The starting design is a nanobody that lies side-on against a PD(D/E)XK endonuclease domain-containing protein from a Dependentiae bacterium, using its framework as well as its CDR loops. All structures and outcomes here are computed, not measured.

Target: MNTKQTGDISEAAVAAEFLKAGLTVLTPWGDRHRYDLVVEEEGVFLRIQVKTGRVKNGAIIFGSVSISTQDGELVHRPYTGQIEYFAVYCRETDKVYIIPVGLCGAHGFALRLHPPKNKQVKGVHLAKDFEFNGRITQLVE

Starting nanobody: QVQLQESGGGLVQAGGSLRLSCAASGSDVKDNSMGWYRQAPGKQREFVAISFLRLAFYAGSVKGRFTISRDNAKNTVYLQMNSLEPEDTAVYYCNVNDGDDDYWGQGTQVTVSA

Here is the predicted structure of the unmutated complex.
Amino acid sequence: MNTKQTGDISEAAVAAEFLKAGLTVLTPWGDRHRYDLVVEEEGVFLRIQVKTGRVKNGAIIFGSVSISTQDGELVHRPYTGQIEYFAVYCRETDKVYIIPVGLCGAHGFALRLHPPKNKQVKGVHLAKDFEFNGRITQLVE
Amino acid sequence: QVQLQESGGGLVQAGGSLRLSCAASGSDVKDNSMGWYRQAPGKQREFVAISFLRLAFYAGSVKGRFTISRDNAKNTVYLQMNSLEPEDTAVYYCNVNDGDDDYWGQGTQVTVSA
């Protein structure tokens, strides 16, 4: 299965879960956007980038930072300011995870299936805490 | 360089409430991600809640019981913790992420008795 087919499956899986939860799902016209979907939730419009997650070393990993070439050099391009959330479909778990862009820095991001064995790991993100459960976010009061 | 100071921890009975505060200094953090993590005895420091711009997101285990809020004029983030359970017992750490680095406070102990 090639990368495009895998991405199409993830988009379909995410869209299906959002629609089953009763969320309004909008798709952008064209393909020049850094997000795949827009979800409306209680009057708030949320830009969603869909990603395919895979399990590596007890964690779900995905491309939280895009990479491009500028003047022959690799440049990491974060999604901050361009999306609100990643929606990650992981085939191994058959689940959709919602990750706010504000947690994803320049150094990648992983959802742990189990607590890490290394006691020096700070800021653990357990996959079970990020499972889509019918709602995405709340406004800060 | 950001320095963080948590306060508001303490002992409370199950079903009770506490409000944690985290004041940031050294830099304006209004455009940064601010949030809370917690570390229970024998466990790793785990995500609780984040405020980024005008949006909040919560770990599934605290959703509906905890509320994060911000006062940008005071450079401060809050965590209102309601319906506390013994499982919420932990040291709570404030976090600021500026896209490149994480900054952590020293932690404040929250103990929930049965």

Numbering is sequential along each chain, with no antibody scheme. Binder framework residues Y37, R45 and F47 run along target K122 to H125. In CDR2, binder I50, F52 and F57 cover a largely nonpolar target patch including I98, P100, G102, L103 and F130. CDR3 reaches target A106 and H107. Each step edits the incumbent, the best binder so far.

## Step 1: I50M+F57W+A59Y

I50 rests on target P100, G102 and L103, F57 on target I98, P100 and F130, and A59 on target D129. What does I50M+F57W+A59Y do?

The modelled interface deteriorates sharply, and the binder has no reliable placement. Crowding is plausible, but no single edit can be blamed.

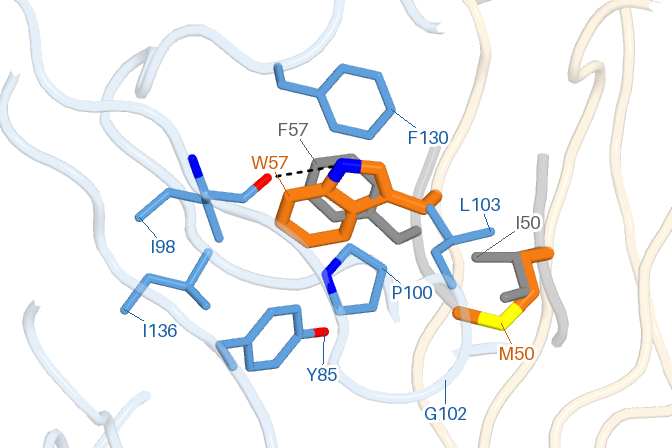
F57W and I50M near target P100, L103 and F130, with old side chains gray, new ones orange and target residues blue. Here and below, any dashes link polar atoms that lie close in one sampled model; the text follows the consensus of the predictions, so the two can differ.

## Step 2: F52H

F52 lies against target T80, V101 and G102. How does the smaller, more polar ring of F52H fare?

The modelled interface holds about level, so the incumbent stays. H52 keeps only target G102, suggesting that the other contacts are dispensable.

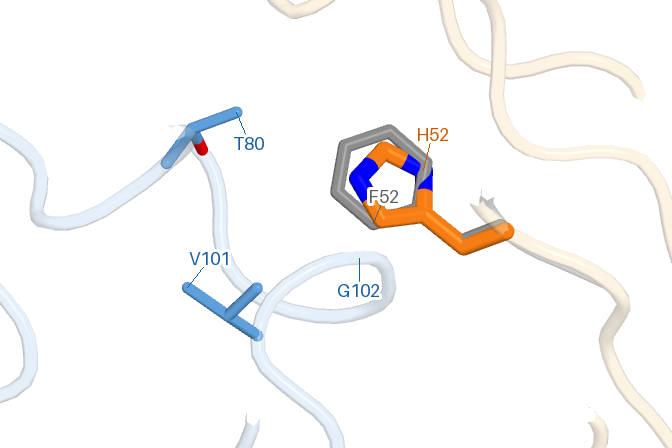
F52H beside target T80, V101 and G102.

## Step 3: I50F+F52Y+F57L

I50, F52 and F57 share the patch around target P100 and G102. What follows from reshaping them with I50F+F52Y+F57L?

The modelled interface deteriorates badly, leaving no trustworthy arrangement. The side chains remain largely hydrophobic, so shape probably matters too.

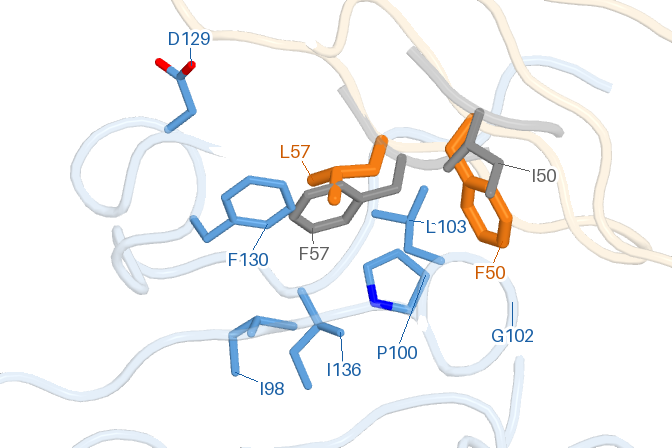
F57L and I50F near target I98, P100, L103 and F130.

## Step 4: F52K+L55M+A56L

F52 covers target T80, V101 and G102, L55 meets target L46 and E84, and A56's backbone hydrogen-bonds to target T137 and Q138. What about F52K+L55M+A56L?

The modelled interface deteriorates greatly. L56 keeps the backbone bonds and M55 meets target E84 and Y85, but K52 only grazes target T80, and binder R45 loses contacts. Lysine may suit this patch poorly, though its effect is not isolated.

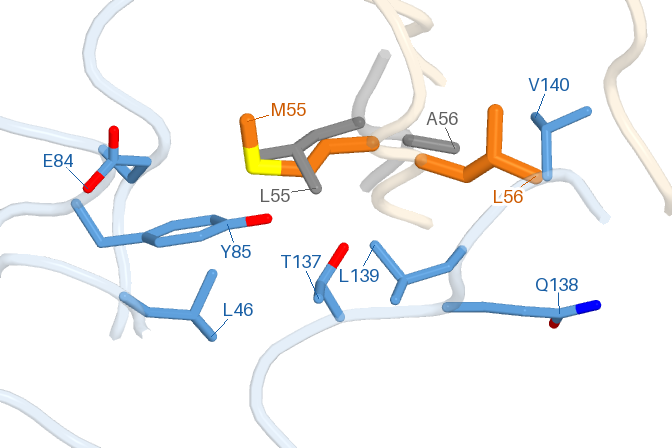
L55M and A56L near target E84, Y85 and Q138.

## Step 5: F57M+N97E+G99D

F57 sits on the nonpolar patch, N97 brushes target G102, and G99 pairs backbones with target A106. Where does F57M+N97E+G99D lead?

It leads to a steep deterioration of the modelled interface, with no dependable placement. The lost ring, added charges or reduced loop flexibility could each contribute.

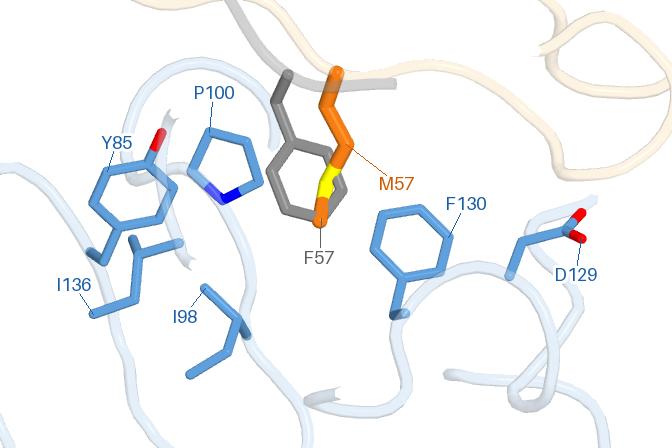
F57M near target I98, P100 and F130.

## Step 6: A56H

A56 holds target T137 and Q138 through its backbone. Does the side-chain change A56H matter?

It does: the modelled interface deteriorates severely. H56 loses those hydrogen bonds and merely skims target Y85, Q138 and L139, while binder R54 loses its backbone bond to target V140. The ring probably keeps the backbones apart.

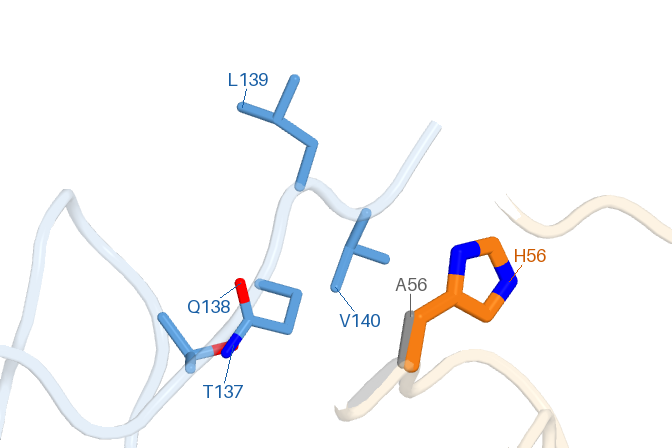
A56H beside target T137 to V140.

## Step 7: Y58V

Y58 leans on target Q138. What happens when Y58V removes its ring?

The modelled interface improves, and Y58V is carried forward. V58 only brushes target D129, but binder A56 now nestles against target Q138, and binder I68's backbone hydrogen-bonds to it. Target D129 gains a hydrogen bond from binder S61 and loses one from binder G60. Less bulk apparently lets these neighbours settle closer.

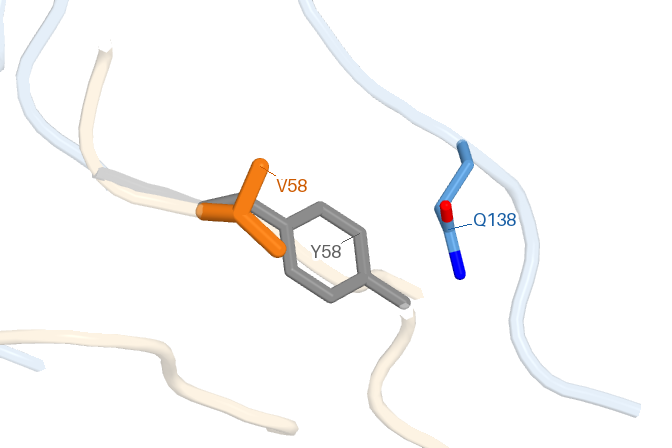
Y58V beside target Q138.

## Step 8: D100T

In the incumbent, D100 lightly touches target A106 and H107. What does removing its charge with D100T do?

The modelled interface is essentially unchanged, and the edit is not kept. T100 makes no lasting contact, suggesting that this position contributes little here.

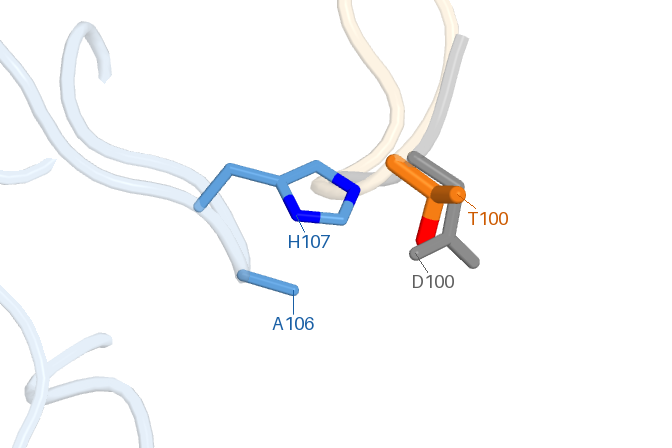
D100T near target A106 and H107.

## Step 9: V58A

V58 scarcely reaches target D129. What if V58A trims it further?

The modelled interface stays about the same, so valine remains. A58 grazes target D129 and Q138, and binder I68 loses its hydrogen bond while binder E46 and D100 gain contacts. Being small seems to matter more here than being valine.

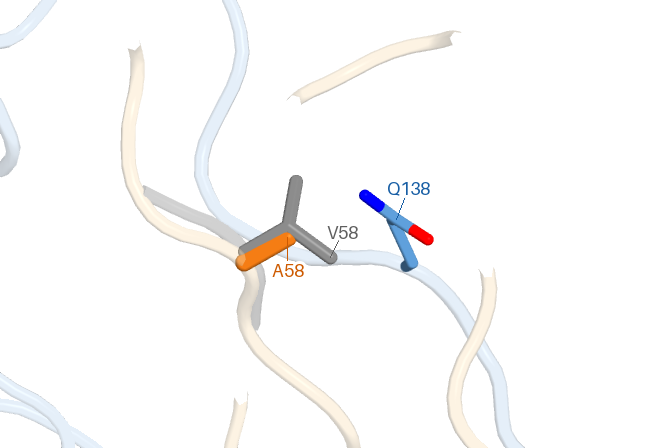
V58A beside target Q138.

## Step 10: F57V+A59I+D100N

F57 covers target I98, P100 and F130, A59 meets target D129, and D100 skims target A106 and H107. How does F57V+A59I+D100N compare?

The modelled interface deteriorates. V57 touches target Y85 and P100 but loses I98 and F130. I59 still meets target D129, though binder G60 and S61 lose backbone bonds to it, and N100's backbone bonds to target H107. Either set of losses might explain the decline.

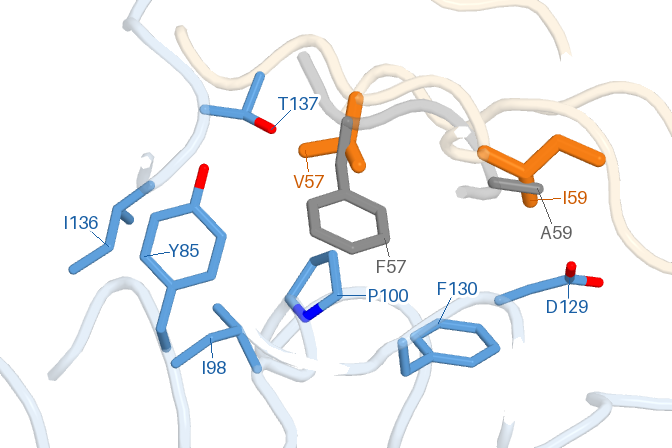
F57V and A59I near target P100, D129 and F130.

## Step 11: A56Y+F57Y+D100T

A56 bonds to target T137 and Q138, F57 occupies the nonpolar patch, and D100 grazes target A106 and H107. What comes of A56Y+F57Y+D100T?

Here the modelled interface deteriorates. Y57 preserves the packing and adds a hydrogen bond to target I98's backbone, and T100 remains marginal. Y56 loses its backbone bonds, as H56 does in step 6, making it the likeliest cause.

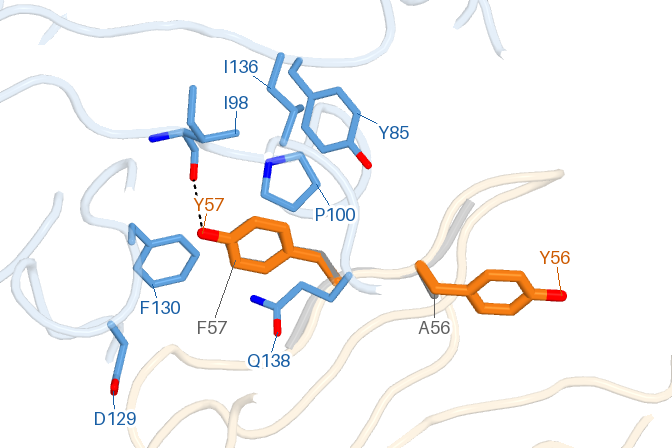
F57Y and A56Y near target I98, F130 and Q138.

## Step 12: I50V

I50 contacts target P100, G102 and L103. What is the effect of losing one carbon through I50V?

The modelled interface hardly shifts, and the incumbent stands. V50 loses target G102 but retains P100 and L103, which appear sufficient.

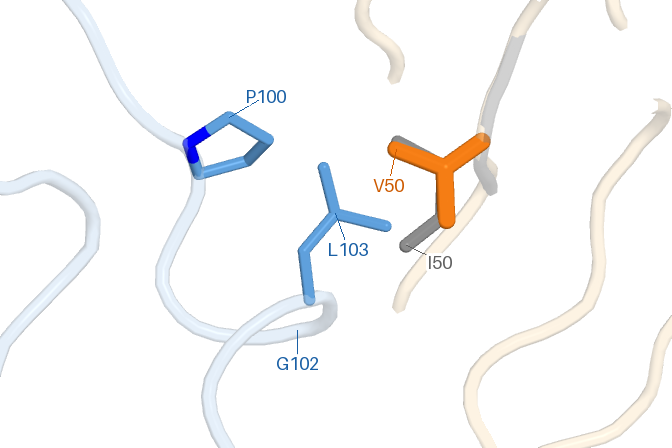
I50V beside target P100, G102 and L103.

## Step 13: S33A+L55V+N97R

S33 hydrogen-bonds to target G102's backbone, L55 now rests on target E84 and Y85, and N97 has no consistent partner. What does S33A+L55V+N97R bring?

The modelled interface improves, and all three edits join the incumbent. A33 rests against target G102, R97 takes over the bond to its backbone, and V55 keeps leucine's partners. Binder F57 also reaches target Y85, and binder D100 bonds to target A106. Arginine's reach may help, but the credit cannot be divided.

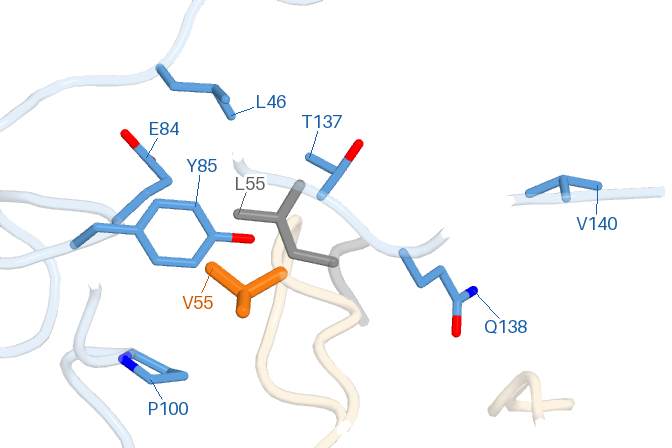
L55V near target E84 and Y85.

## Step 14: I50R

I50 still sits on target P100, G102 and L103. How is the long, charged side chain of I50R received?

The modelled interface deteriorates drastically, and the binder's position becomes uncertain. Arginine probably brings too much bulk and an unpaired charge to a nonpolar spot.

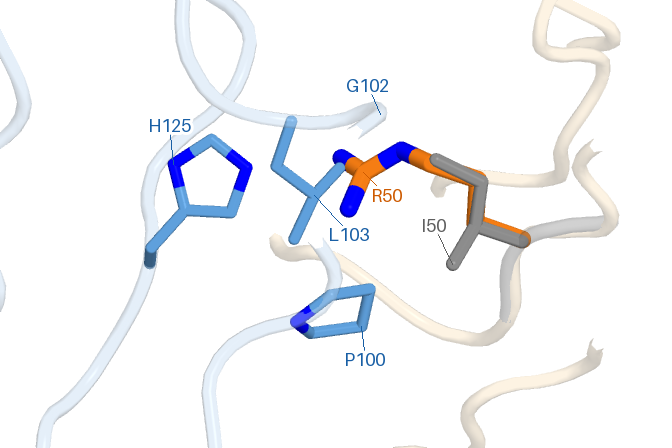
I50R overlaid on the incumbent's structure, near target P100, G102 and L103.

## Step 15: R54T+V55I+F57G

R54 forms a salt bridge with target E84 and bonds to target F45's backbone, despite the like charge of target R47 nearby. V55 meets target E84 and Y85, and F57 spans target Y85, I98, P100 and F130. What results from R54T+V55I+F57G?

The modelled interface deteriorates heavily, and no credible arrangement emerges. Losing the ring, the salt bridge or both is the likely reason.

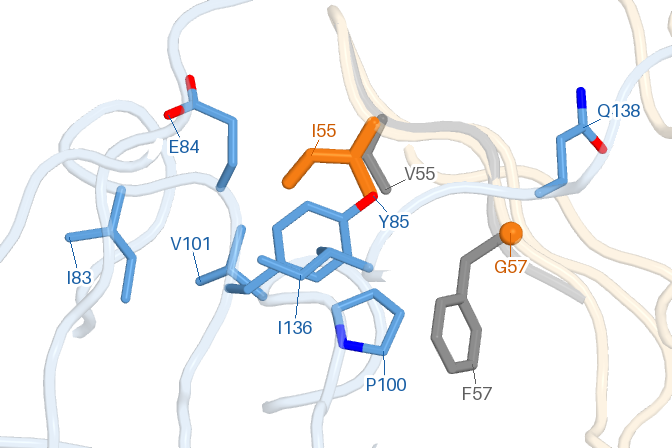
F57G and V55I overlaid on the incumbent's structure, near target E84, Y85 and P100.

## What the target wants

The best design carries S33A+L55V+Y58V+N97R. Its interface is confidently predicted and far better than the starting model's.

Final nanobody: QVQLQESGGGLVQAGGSLRLSCAASGSDVKDNAMGWYRQAPGKQREFVAISFLRVAFVAGSVKGRFTISRDNAKNTVYLQMNSLEPEDTAVYYCNVRDGDDDYWGQGTQVTVSA

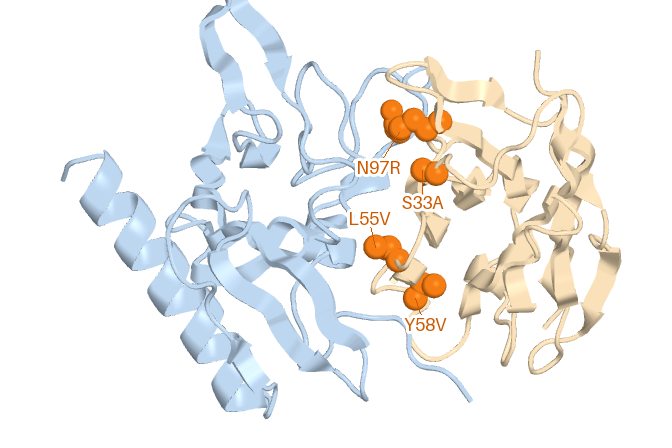
The final complex, with the target pale blue, the binder pale orange and the changed side chains as orange spheres.

The predictions favor well-fitted nonpolar cover for target I98, P100, L103 and F130: isoleucine or valine at binder position 50, and probably a phenyl ring at 57, although that position is never edited alone. They also favor small binder residues near target Q138, with alanine at 56 preserving the backbone pairing and valine or alanine at 58 apparently leaving room for neighbours. Binder A33, V55 and R97 are favored as a group, while position 52 tolerates histidine and 100 tolerates threonine in the designs where these are tried alone.

Around this core, the best model uses binder Y37, R45 and F47 along target K122 to H125, and binder R54 against target E84, though none is tested individually. The predictions argue against arginine at binder position 50, rings at 56 or 58, and combinations that strip the ring from 57 or substantially reshape the nonpolar core.